Engineer: What surface does this binder cover on its target, a DinB superfamily protein from Gammaproteobacteria?

Target sequence: MTVIEQNLHQLDLIRLILRQVQPEHYRQVKDWPGEPSVGKHIRHVLDHYQQLWLASDSQQLDYRLRLRDEGTQSDPQKALHWIERLQTWLQCLEADELDTQLSYQFAEGTTFTSLQRELDFVASHAVHHLALIHAMLEPWGYPWPEEAGVHSSTREYHKRCAP

Starting 75-residue minibinder: MEFKNPKDALEALKKVIDKIEKGKKYTEKEFDQMALDFRDYYTDNKKDFSADEKKEFLGLLKKLNKLRDSHPFKN

Folding the sequences together gives this model.
């Protein structure tokens, strides 16, 4: 599975969740202070894709810089609409664009990375947040794709080892 | 917000930044919606931007986003 296919797959899993989730559950924060909502986890994932999309053109990447898209945090339909645009971007990437060099900002300075490496990172980042969202949605009994929140290599292993 | 072409969007973004730097106050919702409107125009129309226009527009959008951190939002 290519890095583009990995990211399209993670966004497809997020879309499945967004189509099922009730808006009130999407926005709900736990009783626990500082616990983010499902919507906040989704927005955090989508903000990384947004920054990477813009960086693919500017060649300057900083995931800490973000636009405040309250709509994607509060409304599953707005998140779905934004994901469609992200997936269109990913589907239009050419293989040679994956080698695009990006400058990446640290607190201690600047380093260099590639679009391919960052696409691998944001796919793994999405897997992590899907696992957290799964734990948050489980008490409400939502059906859950077995593969969500599990890295693709781990998912392949589970299939081979299932009885 | 609607823009006719990349030059129009660039001019509008420059004007918004200039107004903010000169003390114009927006509500938080207005500020964020403007930033998203500029982002959405760019992502929907990036094929119409020249390489120089992309660099300039994305630099200005980053500047607008940084100006948010200290903006004295209207109530």
């Amino acid at each position: 599975m290519t890095v583009i296919e990995q990211n399209l797959h993670q966004l497809d899993l997020i879309r499945l969740i967004l189509r099922q989730v009730q808006p009130e559950h999407y926005r709900q924060v736990k009783d626990w202070p500082g616990e983010p909502s499902v919507g906040k986890h989704i927005r955090h994932v989508l903000d990384h894709y947004q920054q990477l999309w813009l960086a693919s053109d500017s060649q300057q990447l900083d995931y800490r810089l973000r636009l405040r898209d309250e709509g994607t945090q509060s409304d599953p339909q707005k998140a779905l609409h934004w994901i469609e645009r992200l997936q269109t971007w990913l589907q239009c990437l050419e293989a040679d664009e994956l080698d695009t060099q990006l400058s990446y900002q640290f607190a201690e300075g600047t380093t260099f990375t590639s679009l391919q490496r960052e696409l691998d990172f944001v796919a793994s980042h999405a897997v992590h947040h899907l696992a957290l969202i799964h734990a948050m949605l489980e008490p409400w009994g939502y059906p859950w794709p077995e593969e969500a929140g599990v890295h693709s290599s781990t998912r392949e292993y589970h299939k081979r080892c299932a009885p | 917000m609607e823009f006719k072409n990349p030059k129009d969007a660039l001019e509008a973004l420059k004007k918004v930044i200039d107004k903010i730097e000169k003390g114009k106050k927006y509500t938080e919702k207005e500020f964020d919606q403007m930033a998203l409107d500029f982002r959405d125009y760019y992502t929907d129309n990036k094929k119409d931007f020249s390489a120089d226009e992309k660099k300039e527009f994305l630099g200005l959008l980053k500047k607008l986003n940084k100006l948010r951190d200290s903006h004295p939002f209207k109530n």

Analyst: A patch of helices and loop, where tryptophans and leucines lie among polar and charged side chains. The binder meets it mainly with helices 2 and 3. All structures and binding effects here are computed, not measured.

Engineer: Is the M34K+T43L+N65K design a stronger or weaker binder than the start?

Analyst: Stronger, by prediction, so it becomes the current lead. On helix 2, Thr43 touches only the target's Trp53, while leucine also reaches Leu54 and Trp82. On helix 3, Lys65 trades asparagine's hydrogen bond to the target's Arg66 backbone for one to Gln51, and lies along Leu65 and Leu67. Position 34 makes no lasting contact. Better hydrophobic coverage may help, but no mutation can be credited alone.

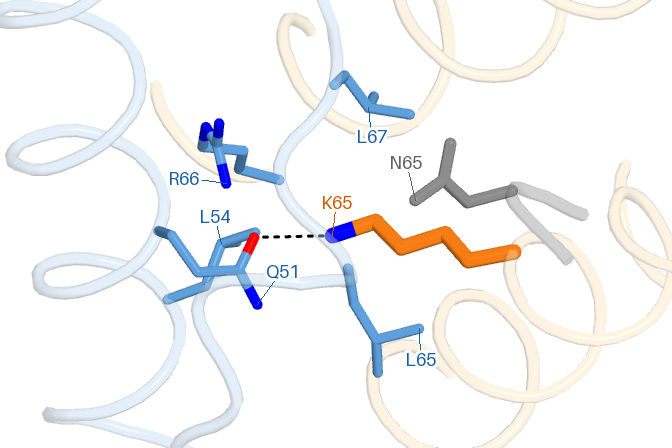
N65K, with the old side chain gray, the new one orange, and target residues including Gln51, Leu65, Arg66 and Leu67 blue. The close-ups each come from a single predicted structure, whose polar contacts are dashed; only those that persist from model to model count as bonds in the text.

Engineer: Does L36V+D40Y+L58F leave binding intact?

Analyst: No, predicted binding is badly impaired. Val36 keeps leucine's contacts, Tyr40 hydrogen-bonds to the target's Asp69 and Trp82, and Phe58 shifts from Asp57 to Leu54. However, the binder's Arg39 loses its salt bridge to Asp69, which may outweigh the new bonds.

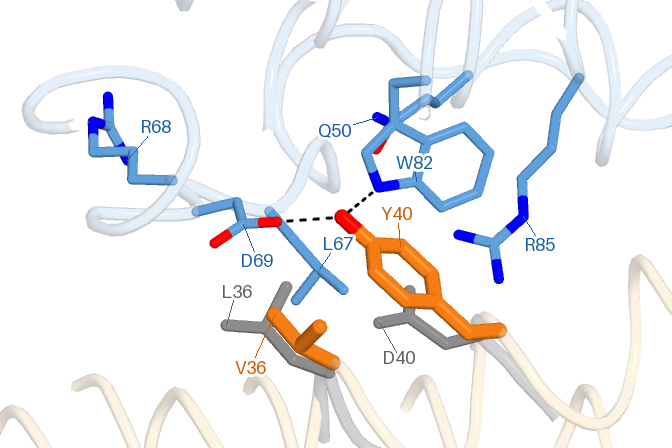
D40Y and L36V near the target's Leu67, Asp69 and Trp82.

Engineer: How would you characterise the effect of D40S alone?

Analyst: Very unfavourable, in the prediction. Serine still touches the target's Trp82 and removes a negative charge beside Asp69, which sounds helpful. Yet the binder's Arg39 again loses its salt bridge. I infer that Asp40 helps hold that arginine in position.

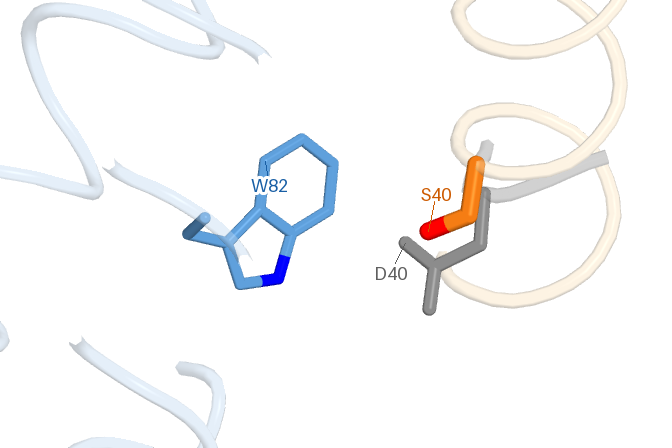
D40S beside the target's Trp82.

Engineer: Is binding diminished with A35V?

Analyst: Yes, greatly, according to the model. Both side chains touch the target's Leu67 from helix 2, while the binder's Arg39 loses some contact with Gln50. Branched valine may crowd a close fit, though the contacts hardly explain so large a drop.

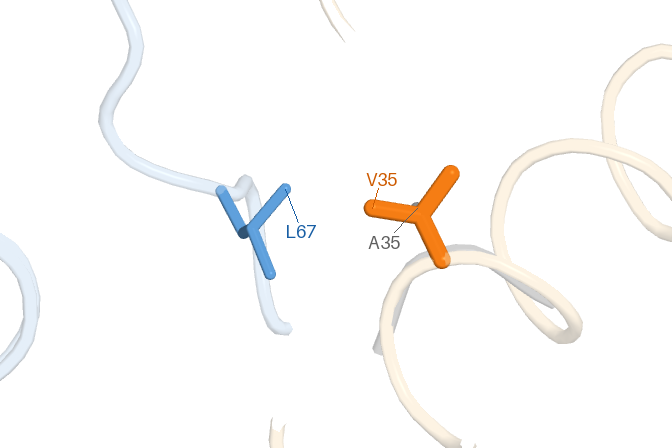
A35V against the target's Leu67.

Engineer: Does A35E+L43V+D44S disrupt association?

Analyst: Yes, severe disruption is predicted, with no reliable bound arrangement. These helix 2 mutations would put a charge by the target's Leu67, shorten the leucine covering Trp53, Leu54 and Trp82, and remove a salt bridge to Arg85. Their effects can't be separated.

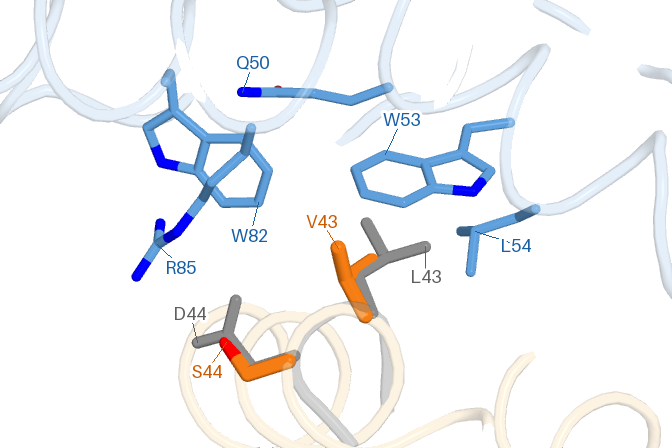
L43V and D44S laid onto the earlier design's pose, near the target's Trp53, Leu54, Trp82 and Arg85.

Engineer: Might D44V be expected to bind more poorly?

Analyst: No, it should bind better, and it becomes the current lead. Valine replaces the salt bridge to the target's Arg85 with nonpolar contact, and the binder's Leu43 now also reaches Gln50. Arginine's hydrocarbon stem offers a packing surface, which may be worth more here than an exposed ion pair.

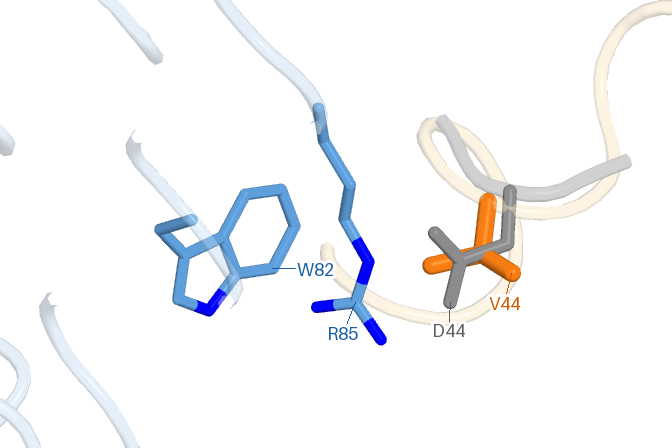
D44V beside the target's Trp82 and Arg85.

Engineer: Is L36F+R39I+K65E stronger or weaker than the current lead?

Analyst: Much weaker, the model predicts. Phe36 reaches the target's Gln50 and Trp82 but leaves Leu67. Ile39 keeps arginine's packing without its hydrogen bond to Gln50 or salt bridge to Asp69. Glu65 gives up the hydrogen bonds to Gln51 and the target's Leu65 backbone. Packing apparently can't replace those polar links.

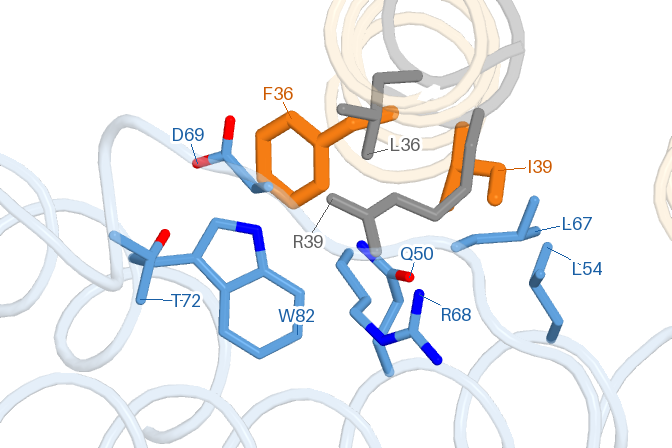
R39I and L36F among the target's Gln50, Leu54, Leu67, Asp69 and Trp82.

Engineer: Does binding survive Y42R+L43E+L61F?

Analyst: It is predicted to suffer heavily, and the binder can't be placed with confidence. In the current lead, Tyr42 rests on the target's Leu54 and hydrogen-bonds to Asp57, while the binder's Leu61 only grazes Leu54. Glutamate at 43 would face the target's tryptophans, and burying that charge is one plausible cost.

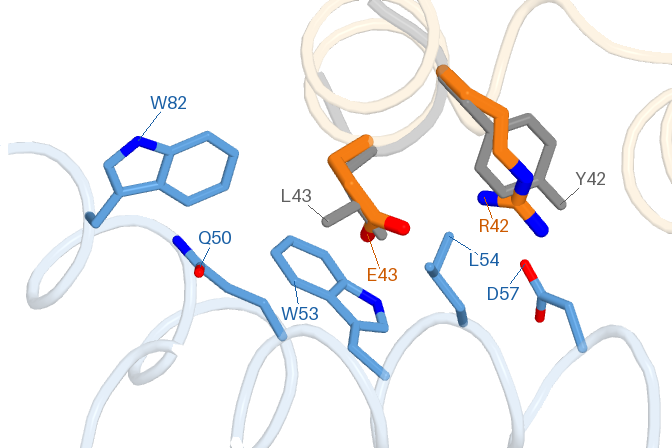
L43E and Y42R laid onto the earlier design's pose, by the target's Trp53, Leu54, Asp57 and Trp82.

Engineer: What is the effect of K66Q?

Analyst: Neutral: predicted binding is about unaltered, and the current lead keeps lysine. This helix 3 residue leans on the target's Leu65, whereas glutamine only brushes it, so the contact seems to contribute little.

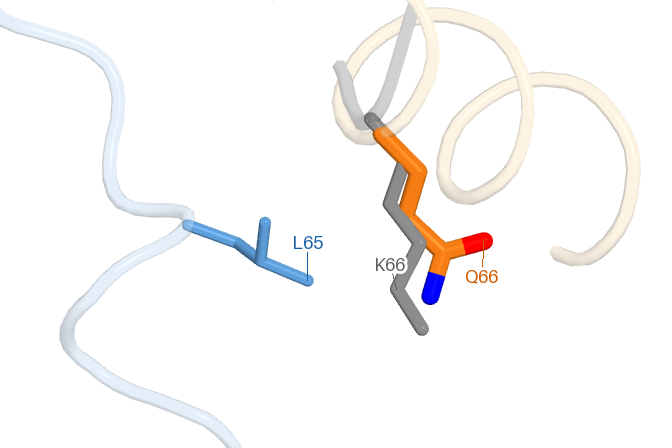
K66Q next to the target's Leu65.

Engineer: Is binding diminished with R39F?

Analyst: Yes, sharply in the prediction, and no trustworthy complex emerges. The binder's Arg39 lays its stem along the target's Leu54 and Leu67 while bonding to Gln50 and Asp69. A rigid phenyl ring can make neither bond. As a lone mutation, this shows the model depends on that position.

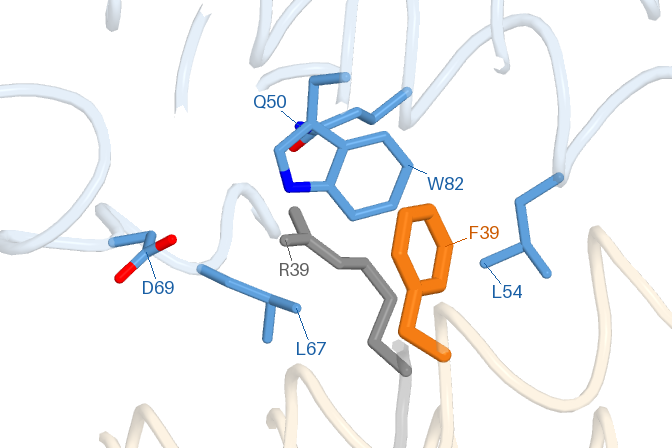
R39F amid the target's Gln50, Leu54, Leu67 and Asp69.

Engineer: Does R39M+Y42I+K47A disrupt association?

Analyst: Yes, the computed loss is large, and the placement is uncertain. Methionine is flexible like arginine but can't form a salt bridge with the target's Asp69, and isoleucine has no hydroxyl for Asp57. Alanine also removes the loop lysine that touches the target's Pro163. The missing polar groups are likely suspects.

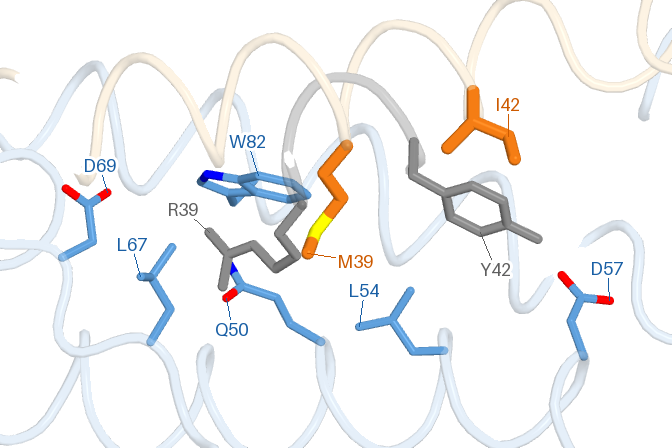
R39M and Y42I near the target's Gln50, Leu54, Asp57 and Asp69.

Engineer: Would you expect poorer binding from L36E?

Analyst: Yes, far poorer binding is expected. The binder's Leu36 sits against the target's Leu67 and Asp69. Glutamate instead pairs with the target's Arg43 and bonds to the Asp69 backbone, and the pose shifts. The binder's Ala35, Arg39 and Glu36 are all off Leu67, so the new salt bridge seems to come at the expense of hydrophobic fit.

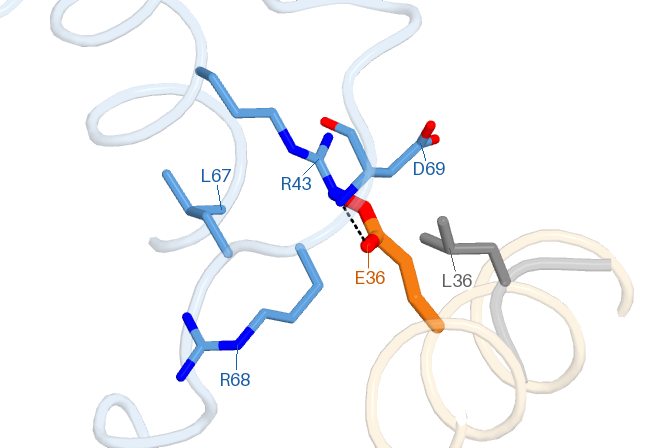
L36E with the target's Arg43, Leu67 and Asp69.

Engineer: Is Y42Q+L61F+K66I a stronger or weaker binder?

Analyst: Far weaker, as modelled. Gln42 still touches the target's Leu54 but lacks tyrosine's hydrogen bond to Asp57. Phe61 picks up the target's Leu67, while Ile66 drifts off Leu65. Since K66Q loosens that last contact harmlessly, I suspect positions 42 or 61 more.

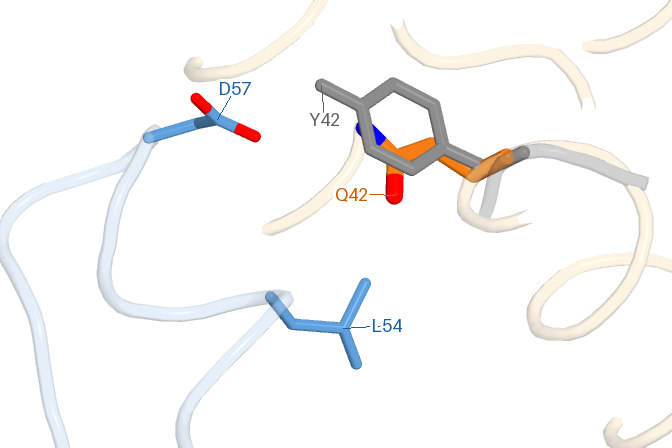
Y42Q beside the target's Leu54 and Asp57.

Engineer: Does Y42F+K46V+K65G leave binding intact?

Analyst: No, the model has it greatly impaired. Phe42 keeps the ring on the target's Leu54 but can't hydrogen-bond to Asp57. Val46, in the loop after helix 2, loses lysine's salt bridge to Asp57 and contact with Trp53. Gly65 abandons the target's Gln51, Leu65 and Leu67, and may loosen helix 3. The blame can't be apportioned.

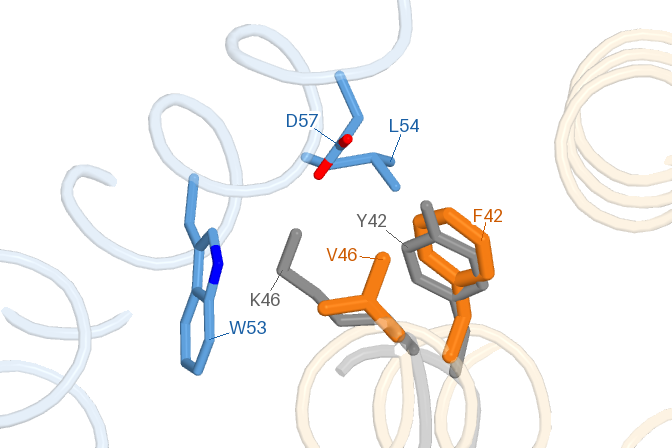
Y42F and K46V by the target's Trp53, Leu54 and Asp57.

Engineer: Characterise the effect of L36Y+L43R+K62P.

Analyst: Strongly unfavourable by prediction, without a credible docked structure. Tyrosine adds bulk by the target's Leu67, and arginine brings charge to the patch around Trp53 and Trp82. Proline removes the hydrogen bond from the binder's Lys62 to the target's Gln60 and could kink helix 3. Any of these might suffice.

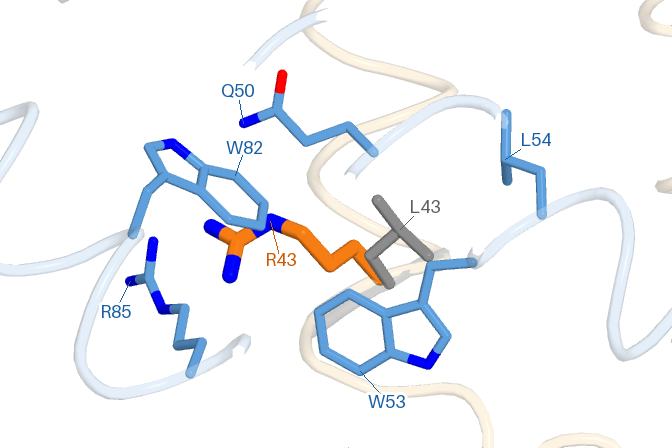
L43R laid onto the earlier design's pose, facing the target's Trp53, Leu54, Trp82 and Arg85.

Engineer: Is binding diminished with K14R+V44E+K46F?

Analyst: Yes, the predicted drop is large. Position 14, on helix 1, stays off the target. Glu44 restores a salt bridge to the target's Arg85, and Phe46 touches Asp57 without pairing with it. The binder's Leu43 loses Gln50, and its Lys65 loses Leu67. This fits a preference for valine over an acid at 44, though Phe46 may contribute.

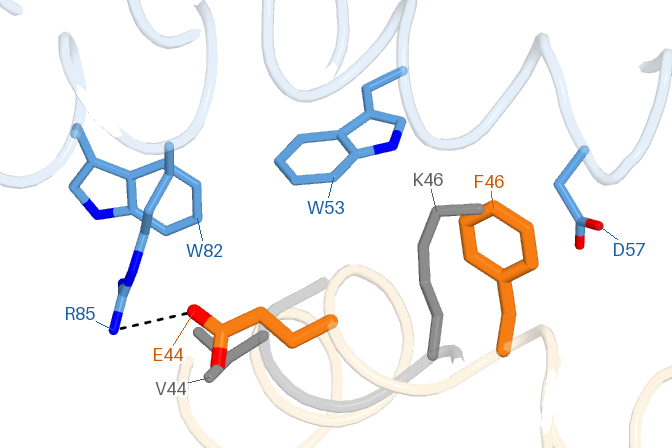
K46F and V44E near the target's Trp53, Asp57, Trp82 and Arg85.

Engineer: Does R39T+D40N+K46H disrupt association?

Analyst: Yes, severely, in the model. Thr39 only skims the target's Leu54 and loses arginine's bonds to Gln50 and Asp69. Asn40 gains a hydrogen bond to Asp69, while His46 drops the Asp57 salt bridge. Losing arginine is the likeliest cause, given R39F.

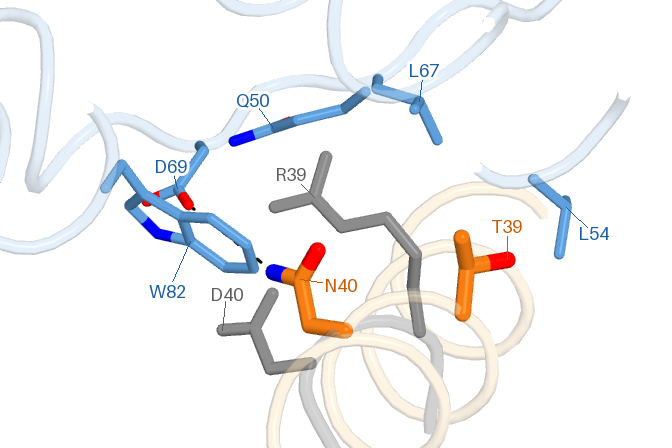
R39T and D40N among the target's Gln50, Leu54, Asp69 and Trp82.

Engineer: Might K14R+K46P+K62Q be expected to bind more poorly?

Analyst: No, it should bind better, and it becomes the current lead. Arg14 remains away from the interface, and Gln62 preserves lysine's hydrogen bond to the target's Gln60 and contact with Leu65. Pro46 gives up the Asp57 salt bridge and scarcely reaches Trp53, so that bridge looks dispensable. Proline might stiffen the loop, but the contacts don't explain the gain.

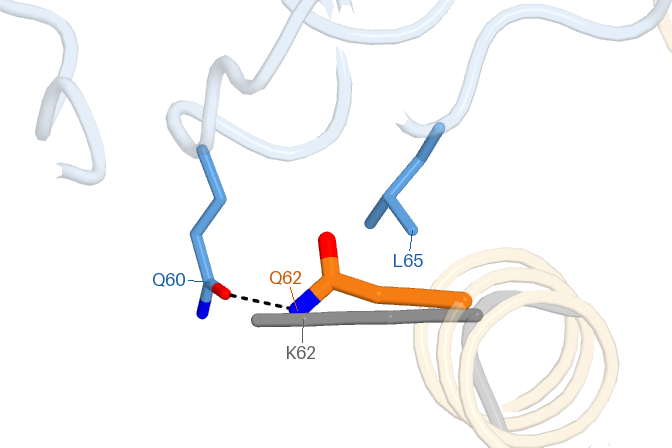
K62Q beside the target's Gln60 and Leu65.

Engineer: Which design comes out best overall?

Analyst: That one, carrying K14R+M34K+T43L+D44V+K46P+K62Q+N65K. It has a confidently modelled interface and is predicted to bind far better than the start.

Final sequence: MEFKNPKDALEALRKVIDKIEKGKKYTEKEFDQKALDFRDYYLVNPKDFSADEKKEFLGLLQKLKKLRDSHPFKN

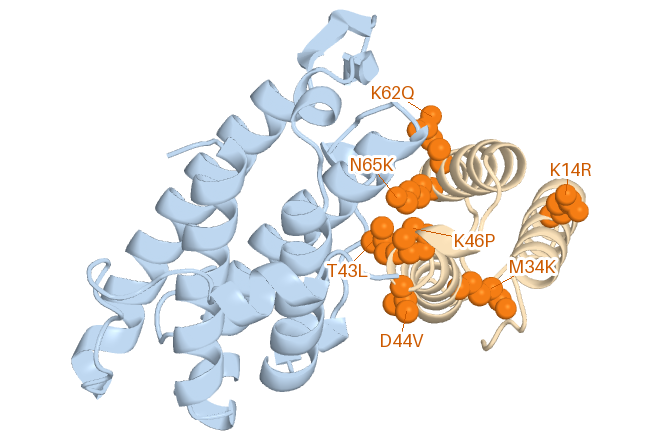
The whole final complex, with the target pale blue, the binder pale orange and side chains that differ from the start as orange spheres.

Engineer: So what does this target want from a binder?

Analyst: The predictions favor a close-fitting helix 2 that combines hydrophobic packing with well-placed polar groups. The binder's Arg39 is central, bonding to the target's Gln50 and Asp69, apparently supported by its neighbour Asp40. Small Ala35 and nonpolar Leu36 suit the target's Leu67, and Val44 suits Arg85.

Evidence from combined mutations also favors leucine at 43 for the target's Trp53, Leu54 and Trp82, and tyrosine at 42 for Leu54 and Asp57. On helix 3, it favors lysine at 65, reaching the target's Gln51 and Leu65, and a hydrogen-bonding side chain at 62 for Gln60. The loop accommodates proline at 46, and position 66 tolerates glutamine.

The predictions argue against replacing the binder's Arg39 or Asp40, enlarging Ala35, or putting an acid at 36, and probably against charge at 43. Extra salt bridges are no sure gain, especially where they displace hydrophobic contact.